A phenylalanine on a helix, with arginines following it along the same face, marks the site studied here on an MPN domain-containing protein from Spirochaetota. The binder is a nanobody. Every structure and outcome below comes from computation, and none from experiment.

Target sequence: MTEYNNKTIFLPQQIYDKIREAAERELPDEACGYLAGQDDTITDIIPMTNCDHSPEHFSFDPHEQFAAARAARKNGQELIAVYHSHPASPAKMSDEDIKLAADKNIIYIIYSVSENRLGAFKIGDQSVIMEINIIIR

Starting nanobody: QVQLVETGGGLVQAGGSLRLSCATSGFTSRQNIMGWYRQAPGKERELVASIFNDGKTEYADSVKGRFTISRDNAKNTISLEMNSLKPDDTAVYYCNIEVLGFSVYENWGQGTQVTVSS

Residues are numbered sequentially along each chain, not by an antibody scheme. Each design is built on the best one so far, the current lead, which at first is the starting nanobody.

## Design 1: Ile33→Phe

Q: What does an aromatic ring do in CDR1, the nanobody's first binding loop? The substitution is Ile33→Phe. The starting design cannot be placed reliably on the target, so Ile33 has no known partners.

A: The prediction hardly moves, and the starting design remains the current lead. The placement is still uncertain, leaving no contacts to interpret.

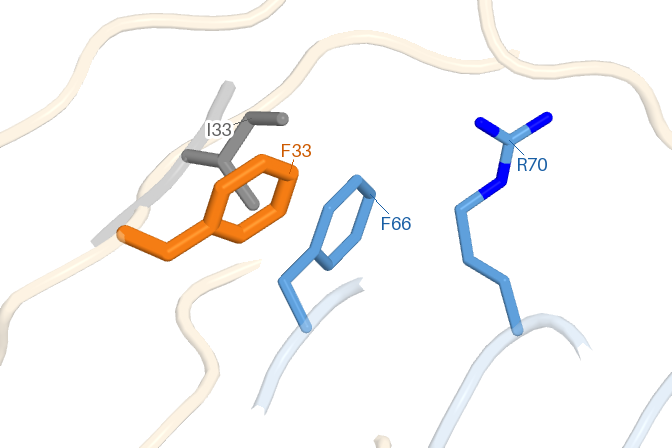
Ile33→Phe near target Phe66 and Arg70, with the old side chain in gray, the new one in orange and target residues in blue. These views use one predicted model apiece and draw its polar contacts as dashes; only those that persist from model to model count as bonds in the text.

## Design 2: Gln31→Lys

Q: How about Gln31→Lys, which adds a positive charge at another CDR1 position with undefined contacts?

A: The calculation disfavors it, and Gln31 stays. Neither version settles convincingly on the target, so the structures offer no reason.

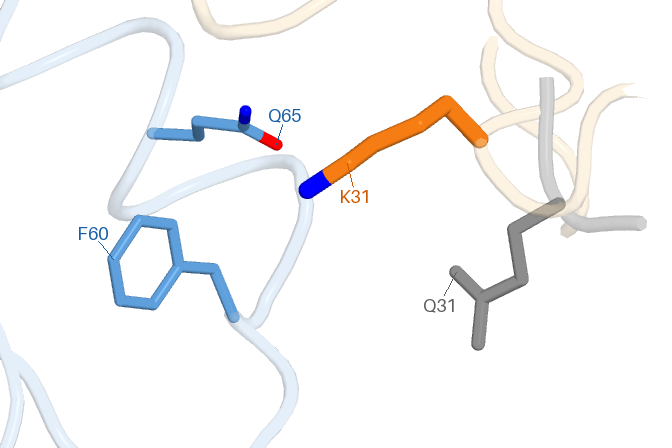
Gln31→Lys near target Phe60 and Gln65, with the old binder laid onto the new pose.

## Design 3: Ile33→Val and Phe102→His

Q: What happens when Ile33→Val in CDR1 is combined with Phe102→His in CDR3? Neither old residue has dependable contacts.

A: Predicted affinity rises, and this becomes the current lead. The nanobody now has a defined position. Val33 rests against target Phe66, while His102 lies against target Leu100 and Tyr108, hydrogen bonds to Tyr108, and makes backbone hydrogen bonds with target Tyr34 and Gln65. The smaller valine may fit better beside Phe66, or the histidine may help locate CDR3, but their contributions cannot be separated here.

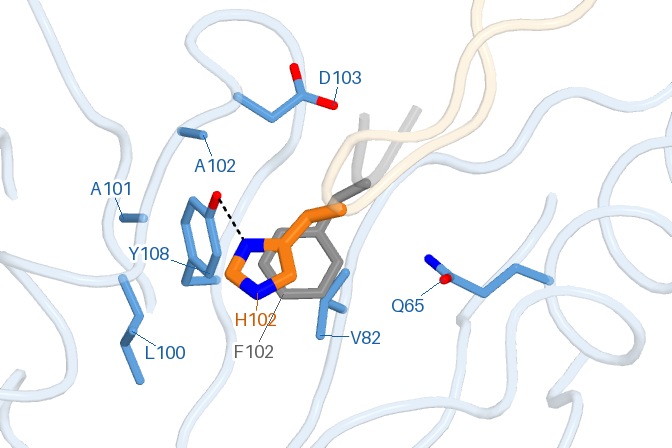
Phe102→His among target residues including Gln65, Val82, Leu100, Asp103 and Tyr108.

## Design 4: Glu106→Leu

Q: Glu106 in CDR3 lies along target Arg73 and forms a salt bridge with it. What does Glu106→Leu do?

A: The predicted effect is neutral, and Glu106 is kept. Leucine still touches Arg73, and binder Tyr105 gains contact with target Asn105. Perhaps this salt bridge is worth little, or the new packing makes up for it.

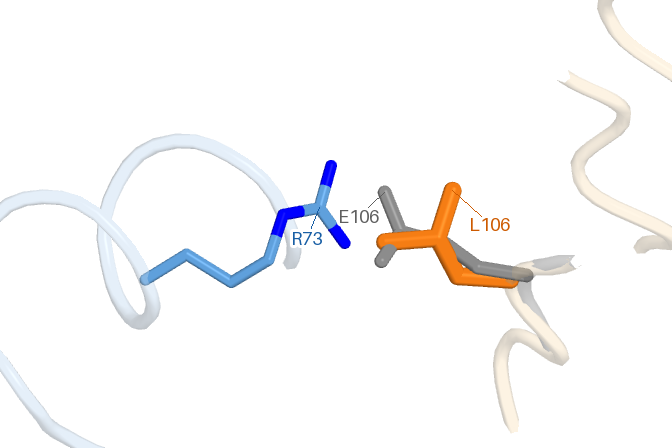
Glu106→Leu beside target Arg73.

## Design 5: Glu98→Gln

Q: Glu98, also in CDR3, touches target Phe66 and forms salt bridges with Arg70 and Arg73. How does Glu98→Gln fare?

A: It comes out far behind in the prediction and is dropped. The nanobody no longer has a reliable position on the target. Glutamine has nearly the shape of glutamate but no charge, which suggests that attraction to the arginines helps hold this complex in place.

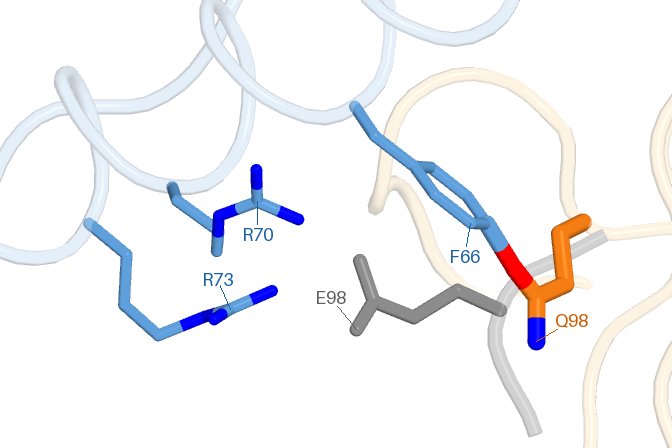
Glu98→Gln with target Phe66, Arg70 and Arg73.

## Design 6: Glu58→Tyr and Ser103→Asp

Q: Glu58 in CDR2 forms a salt bridge with target Arg70. Ser103 in CDR3 touches target Ile106 and has a backbone hydrogen bond with target Asp103. What follows from Glu58→Tyr plus Ser103→Asp?

A: Predicted affinity falls sharply, and neither substitution is kept. The placement becomes uncertain again. The new aspartate may be repelled by the target's Asp103, though the change at position 58 could also be responsible.

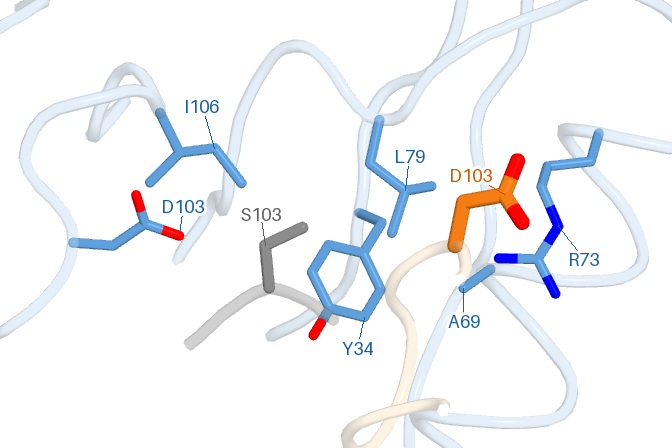
Ser103→Asp, with the variant laid onto the earlier design's pose, near target residues including Arg73, Asp103 and Ile106.

## Design 7: Gly101→Thr

Q: Gly101 in CDR3 makes a backbone hydrogen bond with target Gln65. What if Gly101→Thr gives it a side chain?

A: The calculation strongly favors it, making this the current lead. Thr101 keeps the backbone bond, and it both touches and hydrogen bonds to target Asp103. Elsewhere, binder framework residue Leu47 meets target Phe66 and Arg70, and binder Phe52 meets target Pro62, while Glu58 loses its salt bridge to Arg70. A branched residue in place of flexible glycine probably steadies the loop and lets the nanobody sit more snugly.

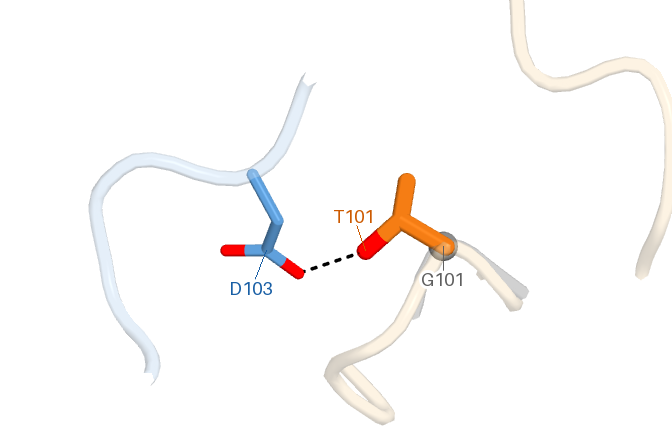
Gly101→Thr beside target Asp103.

## Design 8: Thr101→Ser

Q: Thr101→Ser keeps the hydroxyl and removes a methyl group from the residue that contacts target Gln65 and Asp103. Does the difference register?

A: The predicted effect is strongly negative, so Thr101 stays. Serine makes the same local contacts, which therefore do not explain the drop. Farther away, binder Leu47 and Ser50 come off target Phe66, Leu47 also leaves Arg70, and the Glu58 salt bridge returns. Threonine's branched shape seems to matter for how the whole nanobody is seated.

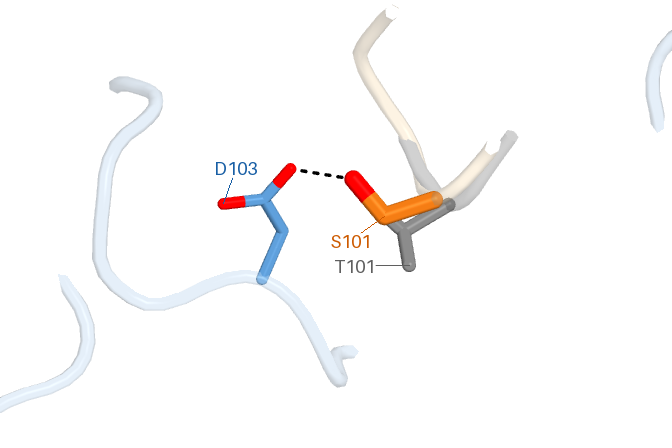
Thr101→Ser beside target Asp103.

## Design 9: Val33→Ile and Glu106→Tyr

Q: Val33 sits against target Phe66, and Glu106 pairs with target Arg73. How do the bulkier Val33→Ile and Glu106→Tyr do together?

A: They finish far behind in the prediction and are discarded. Both still touch their partners, but the salt bridge from position 106 is gone. Binder Leu47 and Ser50 lose their hold on the helix, although Glu58 and Glu98 now pair with target Arg70 and binder Leu100 reaches Phe66. Extra bulk at either position may disturb the fit.

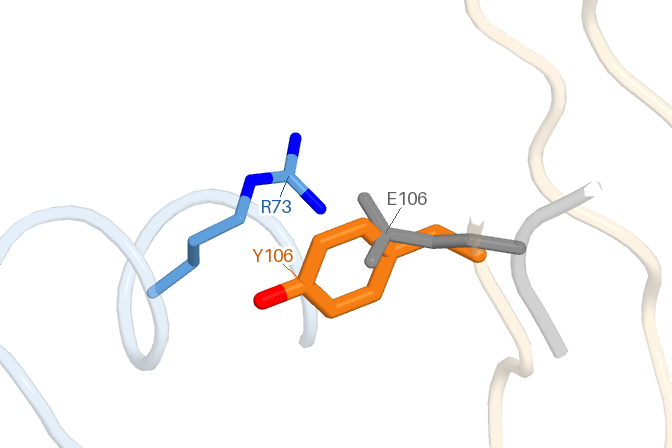
Glu106→Tyr beside target Arg73.

## Design 10: Thr101→Pro

Q: Thr101 hydrogen bonds with target Gln65 and Asp103. What does a rigid ring do here, through Thr101→Pro?

A: Predicted affinity falls steeply, and the current lead stands. Proline touches Asp103, but the hydrogen bonds disappear and the nanobody shifts, with the same gains and losses along the helix as in design 9. Proline has neither a backbone NH nor a hydroxyl, so the position appears to need threonine's combination of shape and hydrogen bonding.

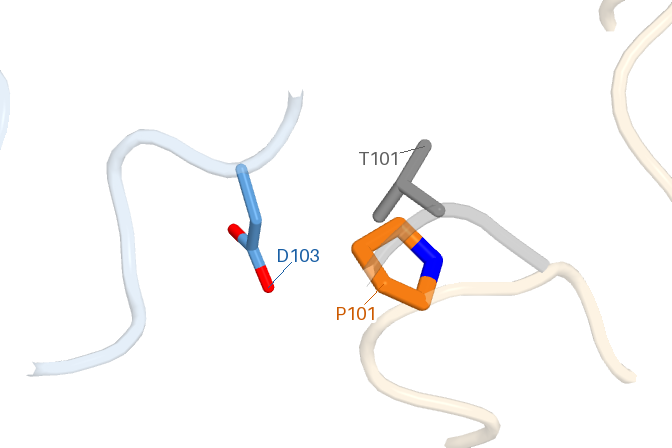
Thr101→Pro beside target Asp103.

## Design 11: Leu100→Val

Q: The nanobody's Leu100, in CDR3, leans on target Pro62. What comes of shortening it with Leu100→Val?

A: The calculation heavily disfavors the substitution, and leucine is retained. Valine touches target Gln65 instead. It is probably too short to reach Pro62, and branching next to the backbone may also alter the loop.

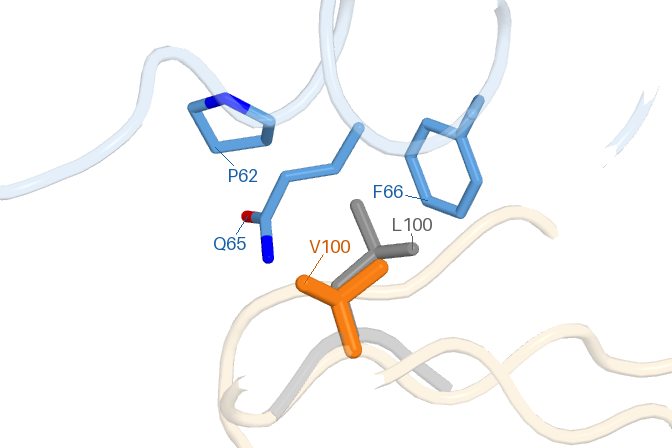
Leu100→Val with target Pro62, Gln65 and Phe66.

## Design 12: Glu98→Gln with Thr101 present

Q: In the current lead, Glu98 touches target Phe66 and has a salt bridge to Arg73 but not Arg70. How does Glu98→Gln fare in this setting?

A: The predicted effect is negative, though less so than before, and Glu98 stays. Glutamine keeps the Phe66 contact and loses the salt bridge. Other CDR3 contacts rearrange, with Glu106 no longer lying along Arg73. The charge still appears useful, but with Thr101 present the nanobody can hold a defined position without it.

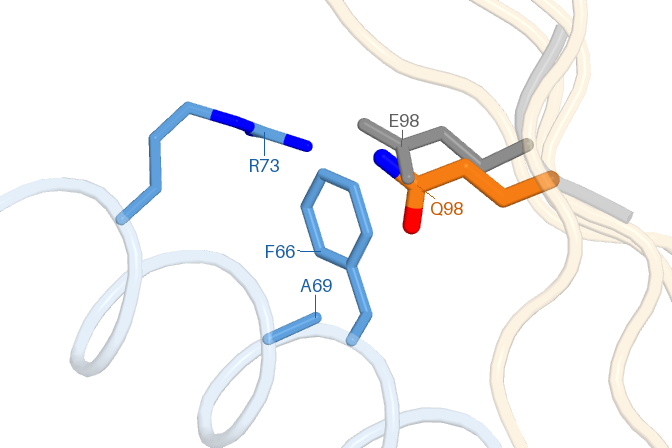
Glu98→Gln with target Phe66, Ala69 and Arg73.

## Design 13: His102→Phe

Q: His102 now sits among target Phe58, Phe60 and Tyr108, with a hydrogen bond to Tyr108 and a backbone bond to Tyr34. What does His102→Phe, a return to the starting residue, do?

A: It comes out ahead in the prediction and becomes the current lead. Phe102 gives up the Tyr108 hydrogen bond but keeps the other contacts, and it also reaches target Val82, Asp103 and Ile106. New backbone bonds join it to Asp103 and join binder Val104 to target Arg73, while binder Tyr105 loses its bond to Asp103.

This largely hydrophobic pocket probably suits a nonpolar ring better. In hindsight, Val33 may well have been the useful part of design 3.

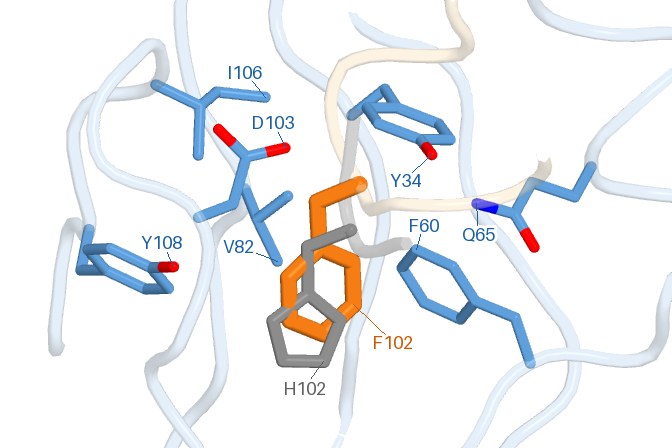
His102→Phe among target residues including Tyr34, Phe60, Val82, Ile106 and Tyr108.

## Design 14: Gln31→Asn and Glu98→Asp

Q: Gln31 rests on target Pro62, and Glu98 contacts target Phe66 and Arg73. What if Gln31→Asn and Glu98→Asp shorten each by a carbon?

A: Predicted affinity falls a long way, and both are rejected. Asp98 retains the Phe66 contact and the Arg73 salt bridge, whereas Asn31 only grazes target Phe60, Pro62 and Gln65. Lost packing at position 31 is a plausible cause, though a shorter acid at 98 could also strain the fit.

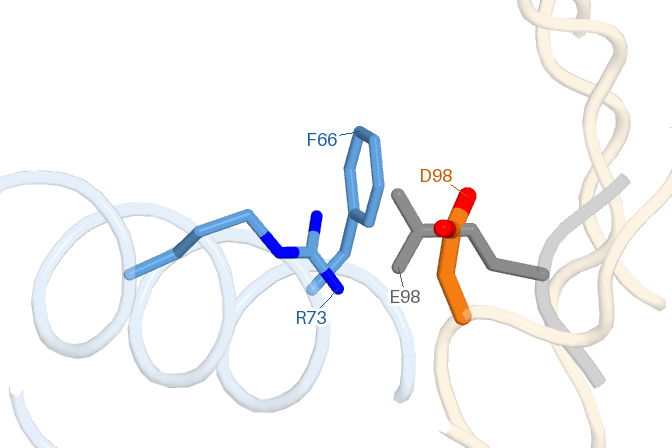
Glu98→Asp with target Phe66 and Arg73.

## Design 15: Ser50→Pro and Lys56→Arg

Q: In CDR2, Ser50 touches target Phe66 and Lys56 touches target His63. What is the effect of Ser50→Pro with Lys56→Arg?

A: The prediction is about level, so the current lead is unchanged. Each new residue keeps its predecessor's partner, which may be why the pair is tolerated.

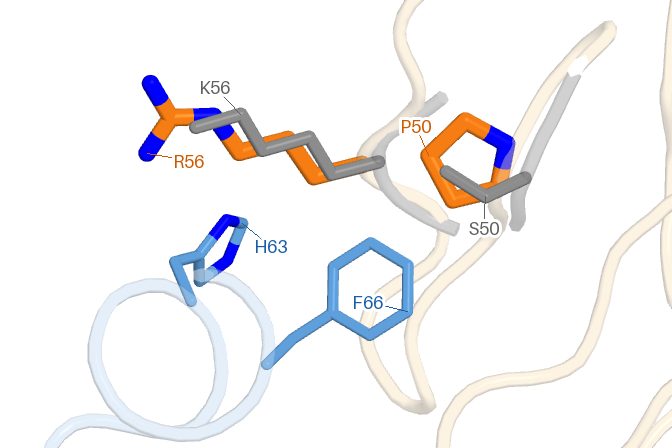
Lys56→Arg and Ser50→Pro with target His63 and Phe66.

## Design 16: Lys56→Arg

Q: What does Lys56→Arg do on its own, at the position lying against target His63?

A: Predicted affinity is essentially unchanged, and Lys56 remains. Arginine trades the His63 contact for a salt bridge with target Asp61. The exchange may be even because surface charges already interact well with water.

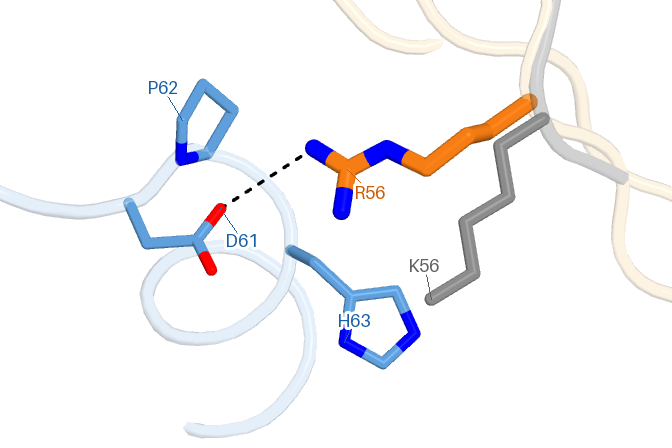
Lys56→Arg with target Asp61, Pro62 and His63.

## Design 17: Phe52→Leu and Phe102→Leu

Q: Phe52 in CDR2 covers target Pro62, His63 and Phe66, while Phe102 occupies the hydrophobic pocket. How do Phe52→Leu and Phe102→Leu compare?

A: The pair is disfavored by the calculation, and both rings stay. Leu52 no longer reaches Phe66, and Leu102 misses target Phe58, although binder Ser103 gains contact with target Asn105. Leucine probably covers these surfaces less fully, but the cost cannot be assigned to either position.

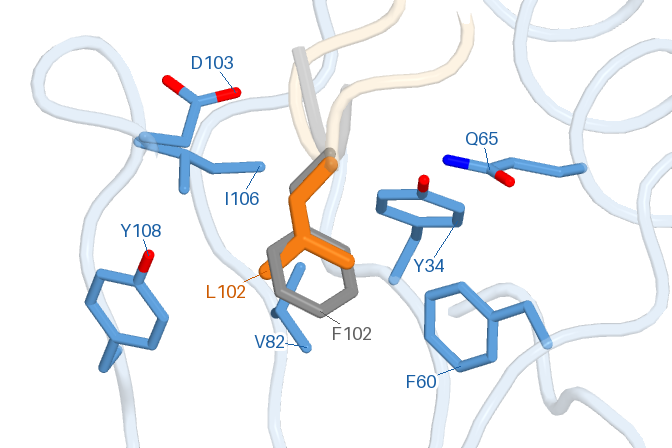
Phe102→Leu among target residues including Tyr34, Phe60, Val82, Ile106 and Tyr108.

## Design 18: Ser50→Lys and Ser103→Gly

Q: Ser50 touches target Phe66, and binder Ser103 has backbone and side-chain hydrogen bonds with target Asp103. What happens with Ser50→Lys and Ser103→Gly?

A: This design comes out behind in the prediction and is not kept. Lys50 still touches Phe66 but brings a positive charge close to target Arg70, which loses its contact with Leu47. Gly103 keeps only the backbone bond. Binder Phe102 exchanges its Asp103 contacts for a backbone bond to target Gln65, while Tyr105 moves onto Asp103. Charge repulsion, a looser loop or both could account for the result.

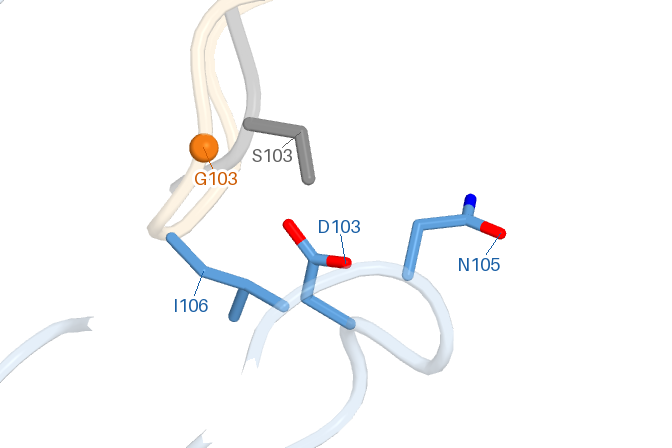
Ser103→Gly with target Asp103, Asn105 and Ile106.

## What this target wants

The best design overall is design 13: QVQLVETGGGLVQAGGSLRLSCATSGFTSRQNVMGWYRQAPGKERELVASIFNDGKTEYADSVKGRFTISRDNAKNTISLEMNSLKPDDTAVYYCNIEVLTFSVYENWGQGTQVTVSS

It differs from the start only by Ile33→Val and Gly101→Thr, since position 102 returns to phenylalanine. It comes out far ahead of the start in the prediction, and its interface is modelled with confidence.

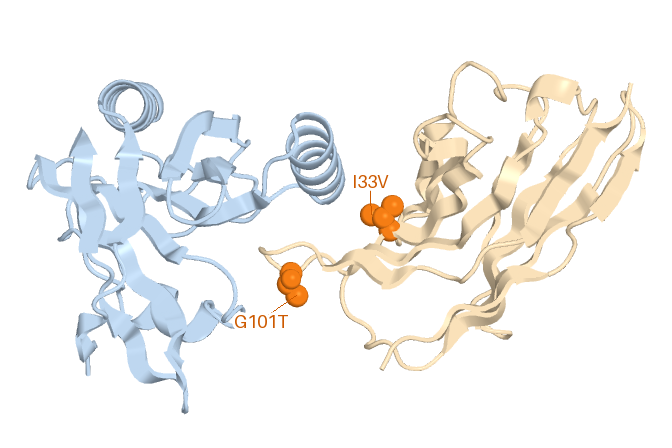
The whole final complex, with the target in pale blue, the binder in pale orange and the side chains that differ from the start as orange spheres.

The predictions favor a CDR3 with threonine at 101, hydrogen bonded to target Gln65 and Asp103, and phenylalanine at 102, in the pocket lined by target Phe58, Phe60, Val82, Ile106 and Tyr108. They also favor leucine at 100, long enough to reach target Pro62, and negatively charged glutamate at 98, facing target Arg73. Each of these preferences is supported by a substitution made alone.

Around target Pro62 and Phe66, the favored design uses Gln31, a compact Val33, Ser50 and an aromatic Phe52, while its Ser103 bonds to target Asp103. The evidence for these is less direct, coming mostly from paired substitutions. Binder positions 56 and 106 have some latitude, accepting arginine and leucine respectively with no predicted gain.

The calculations argue against glycine, serine or proline at 101, valine at 100 and removing the charge at 98. More tentatively, they discourage shortening the side chains at 31 and 98, swapping the aromatic rings for leucine, enlarging 33 and 106 together, and placing a positive charge beside target Arg70 or a negative one beside target Asp103.